Reshaping a nanobody against a bacterial carboxypeptidase family protein

The surface this nanobody covers is made mostly of loops, where aromatic and aliphatic side chains lie among acidic ones. It belongs to a carboxypeptidase family protein from Alphaproteobacteria, and the sequence may represent just one domain.

Target: MIRPALVLLLLGLSAGITQAQSPSATISGELSYPSDHIPQDLRICAISLLTREGICTSRKTRRGRVTRYELKVPPGSYHVHATTAEWDGPPAYYSEFVTCGLDIKCPSHKPIAVTVKAGERRDGVHPGDWYAN

Starting nanobody: QVQLQESGGGLVQPGGSLRLSCAASGSISNVLAMGWYRQTPGNQRELVATITITGNSIYADSLKGRFTISRENAENTVYLQMNSLKPEDTAIYYCKYLTLREGFGFEEYWGQGTQVTVSS

Modelled complex:
Amino acid sequence: MIRPALVLLLLGLSAGITQAQSPSATISGELSYPSDHIPQDLRICAISLLTREGICTSRKTRRGRVTRYELKVPPGSYHVHATTAEWDGPPAYYSEFVTCGLDIKCPSHKPIAVTVKAGERRDGVHPGDWYAN
Amino acid sequence: QVQLQESGGGLVQPGGSLRLSCAASGSISNVLAMGWYRQTPGNQRELVATITITGNSIYADSLKGRFTISRENAENTVYLQMNSLKPEDTAIYYCKYLTLREGFGFEEYWGQGTQVTVSS
């Protein structure tokens, strides 16, 4: 009398592949475009300064005349820009031109690094520099 | 006080051409973009073309290839070359200047409009 041993190969539950995910941060701001509308395909990207990878959205929220975006990103440092297919110029960055002073006399178009910590909400990141070369 | 004045409109036969121009009366600073819009009766004003201070252009898809926007750097003058005109191009054409105001934000200046009529 020989019982066949059922070899139950319990490949253990995949619990051994738990990667700790960084708590996300939020980057948000207002959108603009040198036209009477915001293009429906406008895409906002946070480009990691460390990895050079982009996290992007085309989701927009309009309230009255203000159109906004929100991105959830890992903690880190980013350049934020907007692009659209109809635009033949460079991407519109959140840049020193956007935030500089009170007028165009501040001629810098240098992208601004946006550094966010876990759980942080950073508002006021406006990727609106459509006026760079 | 800045006023915008369009010129170059009129009556033209189908297949013809017109060149619109727009100039500011007076000093205007911080111009970021200049453009052309058109409006037909019963419809909303629509984009024709925009050109930025750096020379980047945006066209309505249906007009690309027939219409060309350009600018004169020294005088902040904007032009619209309209070729192969069709009856459906009949509209009032408005120029617009977009300026950066002190304290952040934008101001729009609009012309009074010029009539373009394409009819045989």

All structures and binding changes here are computed, and none is measured. Residues are numbered sequentially along each chain, without an antibody numbering scheme. Each design makes its swaps in the template, the best nanobody so far, and is compared with it.

1. In which direction does E102T/F104D shift affinity for the target? Prediction: sharply downward. In the template's CDR3, Glu102 grazes the target's Leu102, and Phe104 grazes the target's Thr99 and His126. After the swaps, the model cannot place the nanobody reliably. Trading an aromatic ring for a carboxylate may be costly here, but either swap could be responsible.

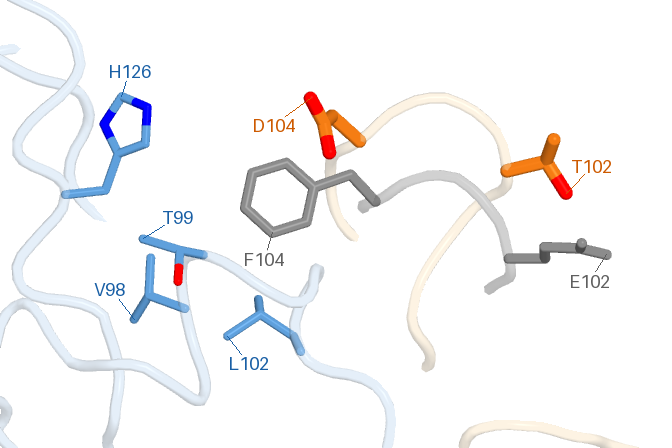
Close-up of E102T/F104D by the target's Val98, Thr99, Leu102 and His126, with old side chains gray, new ones orange and target residues blue. In every panel, a dashed line is a polar contact in that particular model; the text follows the consensus of the predictions, so the two can differ.

2. What's the likely effect of L98T? Prediction: a large loss in binding. The nanobody's Leu98, in CDR3, only brushes the target's Tyr131, yet the smaller, more polar threonine leaves no dependable pose. So faint a contact does not explain the loss; the leucine may help support its own loop.

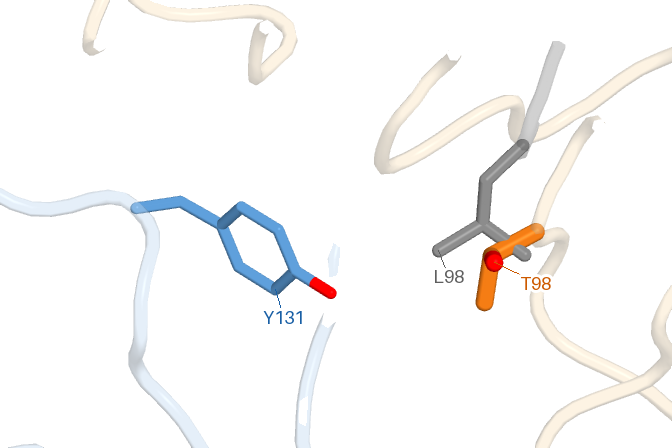
Close-up of L98T by the target's Tyr131.

3. Is it true that T54N/N56D/K96I would leave binding unaffected? Prediction: no, binding would drop steeply. In the template's CDR2, Thr54 rests on the target's Tyr131, while Asn56 lies against the target's Trp87 and hydrogen-bonds to its Asp88. Lys96, in CDR3, skims the target's Ser35. The variant has no trustworthy pose. An aspartate beside the target's Asp88 could be repelled, though this design cannot separate the three swaps.

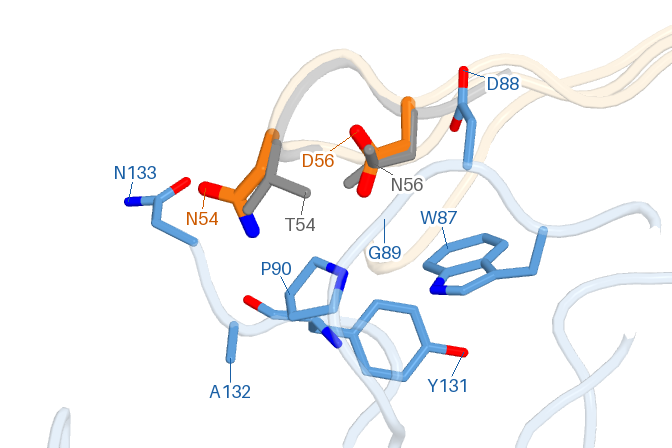
Close-up of T54N/N56D, laid onto the template's pose, with the target's Trp87 to Pro90 and Tyr131 to Asn133.

4. Would S57T be considered an affinity-maturing change? Prediction: yes, it matures affinity. Serine and threonine at this CDR2 position both make only glancing contact with the target's Asp88, so the local contacts do not explain the gain. Elsewhere, the nanobody's Phe106 now settles against the target's Leu102. The branched threonine may stiffen its strand and subtly adjust the fit. S57T joins the template.

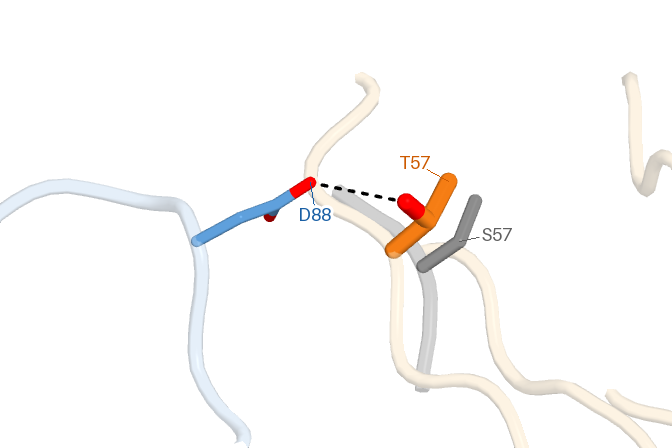
Close-up of S57T by the target's Asp88.

5. Which way does R101G move affinity? Prediction: far downward. The nanobody's Arg101, in CDR3, has no lasting contact with the target, yet with glycine the complex no longer models convincingly. The contacts offer no explanation. Glycine frees the backbone and removes a positive charge, and either effect might matter in this version of the loop.

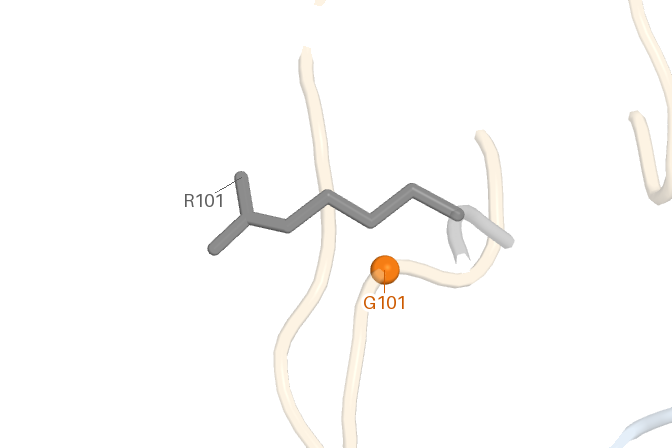
Close-up of R101G, with no target residue near enough to be drawn.

6. What is T50P likely to do? Prediction: greatly weaken binding. The template's Thr50, at the start of CDR2, lightly touches the target's Pro34, and the variant finds no reliable placement. Proline lacks a backbone amide hydrogen and fits poorly within a β-strand, so it may distort the support for CDR2.

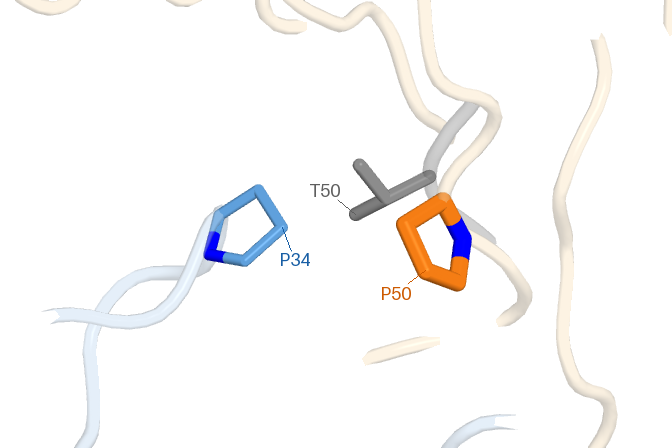
Close-up of T50P by the target's Pro34.

7. Is binding indifferent to N30Q/L32I/T54N? Prediction: no, it would fall heavily. In the template's CDR1, Asn30 meets the target's Asp103 and hydrogen-bonds to the backbone of its Ile104, while Leu32 lies against the target's Leu102 and Tyr131. The nanobody's Thr54 now covers the target's Tyr131 to Asn133, with a hydrogen bond to the Ala132 backbone. No credible pose survives the swaps. Each is chemically mild, but changes in length and branching may together spoil a close fit.

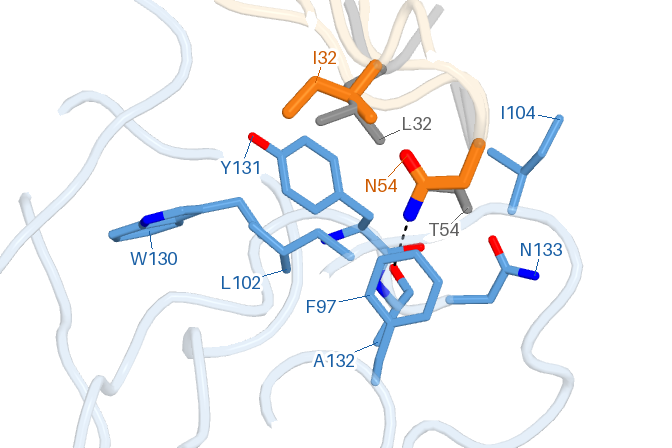
Close-up of L32I/T54N with the target's Phe97, Leu102, Ile104 and Trp130 to Asn133.

8. Does T54G/F106Y mature affinity? Prediction: no, it erodes affinity. Glycine at nanobody position 54 loses the hydrogen bond to the target's Ala132 and only skirts the stretch that threonine covered. In CDR3, Phe106 rested on the target's Leu102, whereas tyrosine lies against the target's Ser32 and Tyr131 and hydrogen-bonds to that serine. The nanobody's Asn30 gains contact with the target's Ile104, and its Asn56 reaches the target's Gly89 and bonds to the Ala132 backbone. These additions apparently fail to repay the lost packing.

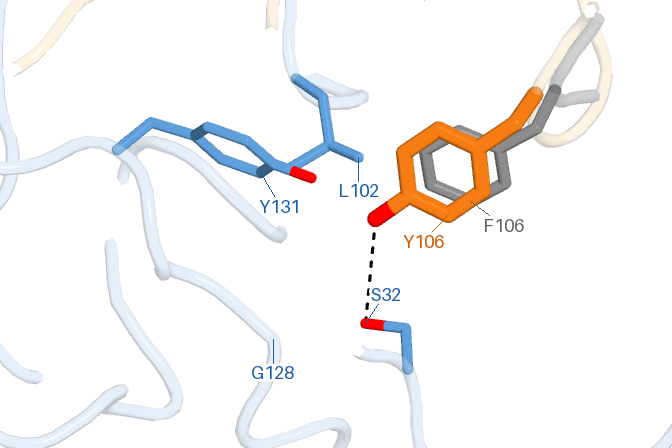
Close-up of F106Y with the target's Ser32, Leu102, Gly128 and Tyr131.

9. In which direction does L32I/T54H shift affinity? Prediction: steeply downward. The nanobody gives up the leucine that meets the target's Leu102 and Tyr131, along with the threonine bonded to the target's Ala132, and its placement becomes uncertain. Histidine may be too bulky, or isoleucine may branch too near the backbone. Every design altering Thr54 so far has fared worse, but always with other swaps present.

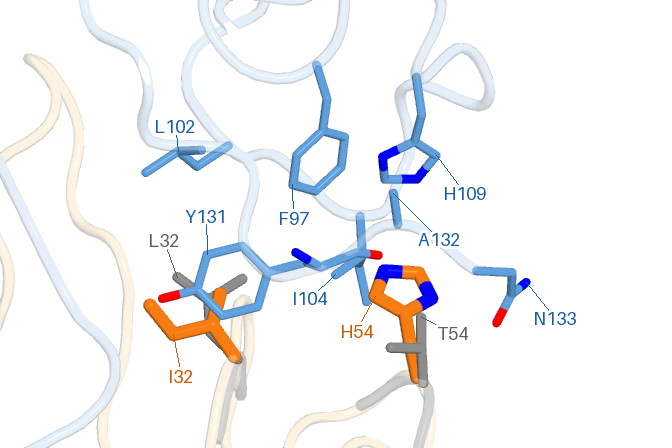
Close-up of L32I/T54H, laid onto the template's pose, with the target's Phe97, Leu102, Ile104, His109 and Tyr131 to Asn133.

10. What's the likely effect of L100A/R101G/G105V? Prediction: a large gain in binding. In CDR3, Leu100 lay against the target's Gly101 and Leu102, and alanine keeps only the Leu102 contact. The nanobody's new Gly101 brushes the target's Gly101, while position 105 makes no stable contact before or after. The notable change is at the nanobody's unaltered Phe104, which now presses against the target's Glu30, Leu31 and Ser32. The swaps plausibly reshape the loop so that this ring can seat. R101G did badly alone, so its effect seems to depend on its neighbors. All three swaps enter the template.

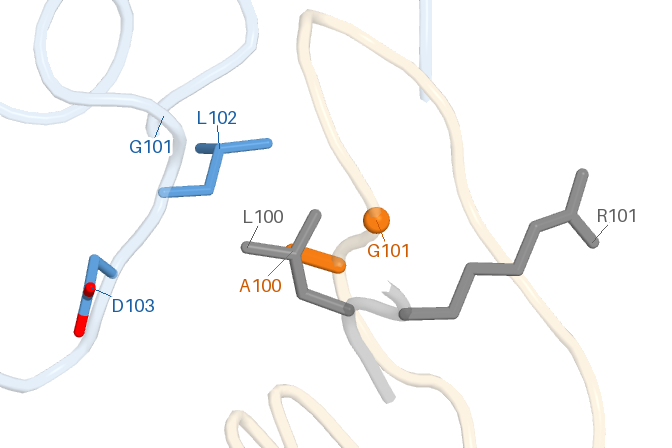
Close-up of L100A/R101G with the target's Gly101, Leu102 and Asp103.

11. Is it true that N56F/E108S would leave binding unaffected? Prediction: no, binding would rise. The nanobody's Asn56 touched the target's Trp87, and phenylalanine extends that contact to Gly89 and Pro90, surfaces well suited to a flat nonpolar ring. Position 108, in CDR3, stays off the target with either residue. The nanobody's Leu98 gains contact with the target's Pro34, while its Ile53 leaves the target's Tyr131. The ring is the more obvious explanation, though removing a negative charge could also help. Both swaps are carried forward.

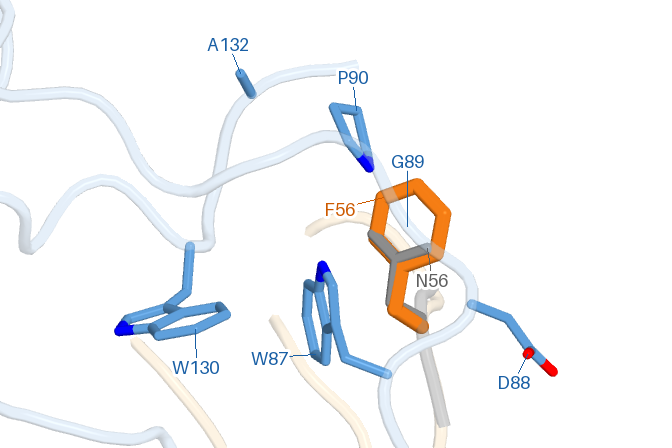
Close-up of N56F with the target's Trp87 to Pro90, Trp130 and Ala132.

12. Would I58W count as affinity maturation? Prediction: no, it erodes affinity severely. The nanobody's Ile58, in CDR2, nestles among the target's Tyr33, Pro34, Glu86 and Trp87. Tryptophan loses this packing and makes only a hydrogen bond to the Glu86 backbone. A new bond from the nanobody's Asn30 to the target's Leu102 backbone does not rescue it. The site appears to suit a compact side chain.

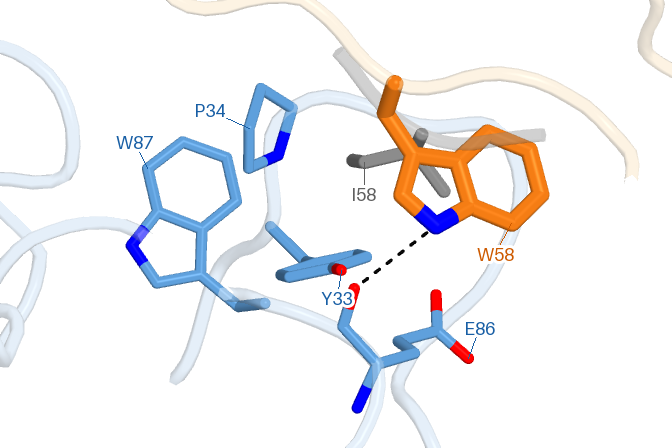
Close-up of I58W with the target's Tyr33, Pro34, Glu86 and Trp87.

13. Which way does I53L/I58Y/F104R move affinity? Prediction: far downward. The nanobody adopts a different pose. Its position 53, in CDR2, moves from the target's Ile104 to Ser35, and position 58 leaves its niche for the target's Thr99. The template's Phe104 was enclosed by the target's Glu30 to Ser32, Val98, Leu102, His126 and Gly128. Arginine instead lands on the target's Trp87 and Asn133 and forms a salt bridge with Asp88. Disturbing two nonpolar anchors together probably undoes the original fit, and the salt bridge does not compensate.

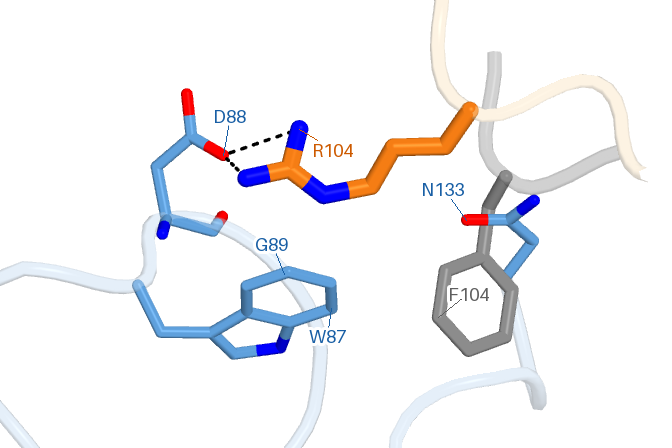
Close-up of F104R, with the old nanobody laid onto the new pose, by the target's Trp87, Asp88, Gly89 and Asn133.

14. What is L98V/F104M likely to do? Prediction: weaken binding. At nanobody position 98, the shorter valine no longer reaches the target's Pro34. Methionine occupies the site of the nanobody's Phe104 but misses the target's Leu31 and Val98, suggesting that a flexible chain fills it less fully than a ring. The nanobody's Ile53 regains the target's Tyr131, but framework Tyr37 loses its hydrogen bond to the target's Asp36 backbone. Either swap may contribute.

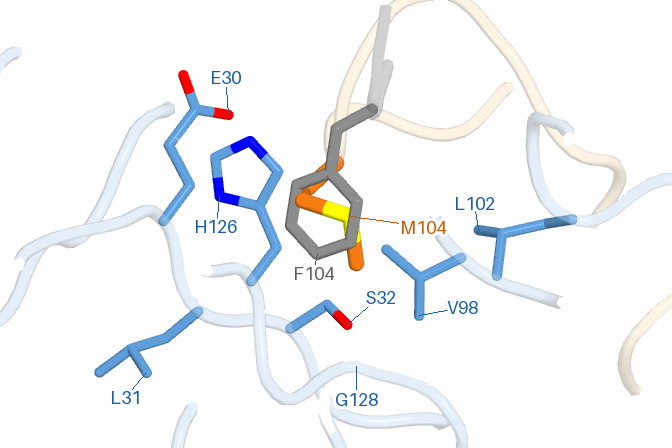
Close-up of F104M with the target's Glu30 to Ser32, Val98, Leu102, His126 and Gly128.

15. Would binding be untouched by L32A? Prediction: no, it would drop. The nanobody's Leu32 spans the target's Phe97, Leu102 and Tyr131, whereas alanine reaches only Tyr131. The nanobody's Asn30 and Thr54 gain hydrogen bonds to the target backbone at Leu102 and Tyr131, respectively, but these seem a poor exchange for filling a hydrophobic gap.

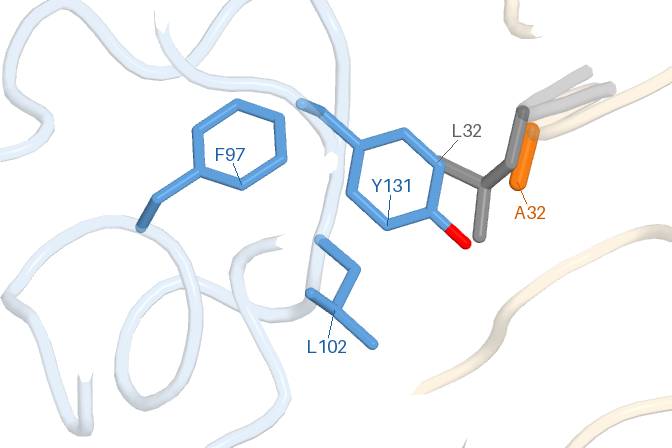
Close-up of L32A with the target's Phe97, Leu102 and Tyr131.

16. Is L32I/I58F/L98Y an affinity-maturing change? Prediction: no, it erodes affinity. The nanobody's Ile32 keeps the target's Leu102 and Tyr131 but loses Phe97. Its Phe58 keeps the target's Tyr33 and Glu86 and adds Ser35, but loses Pro34 and Trp87. Its Tyr98 trades the target's Pro34 for Ser35 and hydrogen bonds to Asp36. Elsewhere on the nanobody, Lys96 forms a salt bridge with the target's Asp36, Thr50 bonds to the Pro34 backbone, and Thr54 slips off Tyr131. Once more, added polar contacts appear not to replace nonpolar packing.

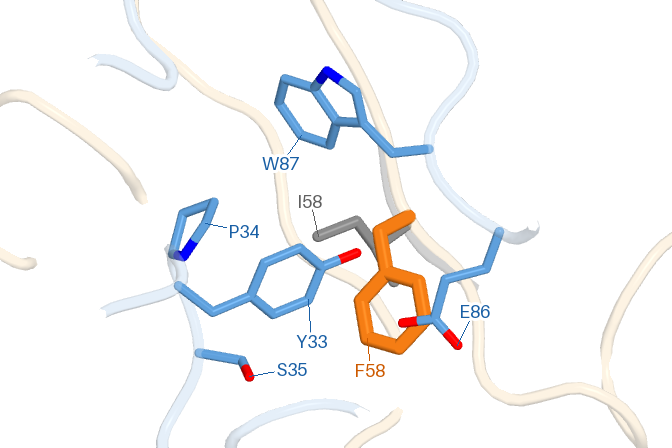
Close-up of I58F with the target's Tyr33 to Ser35, Glu86 and Trp87.

The best overall is design 11, which carries N56F/S57T/L100A/R101G/G105V/E108S. Its interface is modelled with confidence, and it is predicted to bind far better than the starting nanobody.

Final nanobody: QVQLQESGGGLVQPGGSLRLSCAASGSISNVLAMGWYRQTPGNQRELVATITITGFTIYADSLKGRFTISRENAENTVYLQMNSLKPEDTAIYYCKYLTAGEGFVFESYWGQGTQVTVSS

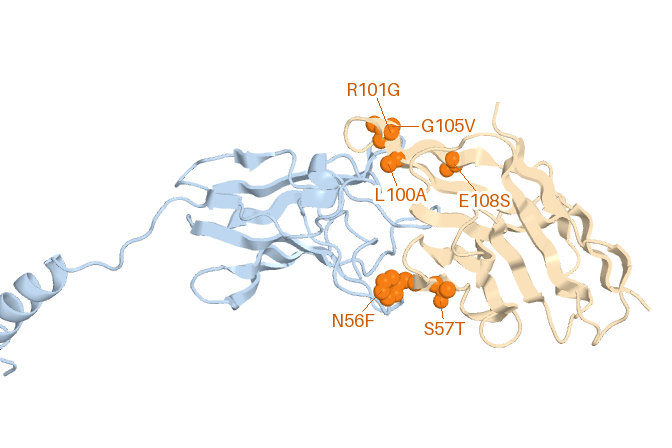
The whole final complex, with the target pale blue, the nanobody pale orange and side chains that differ from the start as orange spheres.

For this target, the predictions favor closely fitted nonpolar side chains. In CDR3, they favor phenylalanine at 104, seated between the target's Glu30 to Ser32 and its Val98, Leu102 and His126, with Phe106 alongside and the Ala100, Gly101 and Val105 combination shaping the loop. They favor leucine at nanobody position 32 against the target's Phe97, Leu102 and Tyr131, and leucine at 98 against the target's Pro34. In CDR2, compact Ile58 and aromatic Phe56 share the target's Trp87, Thr54 covers the target's Tyr131, and threonine is preferred to serine at 57. Framework Tyr37 adds a hydrogen bond to the target's Asp36 backbone.

The predictions argue against tryptophan at nanobody position 58, alanine at 32, threonine at 98, proline at 50, and glycine at 101 without its companion swaps. Other rings at 58, charged residues at 104 and replacements for Thr54 also look unfavorable, though they appear only in combinations. New hydrogen bonds and salt bridges are not expected to pay off when they come at the cost of packing.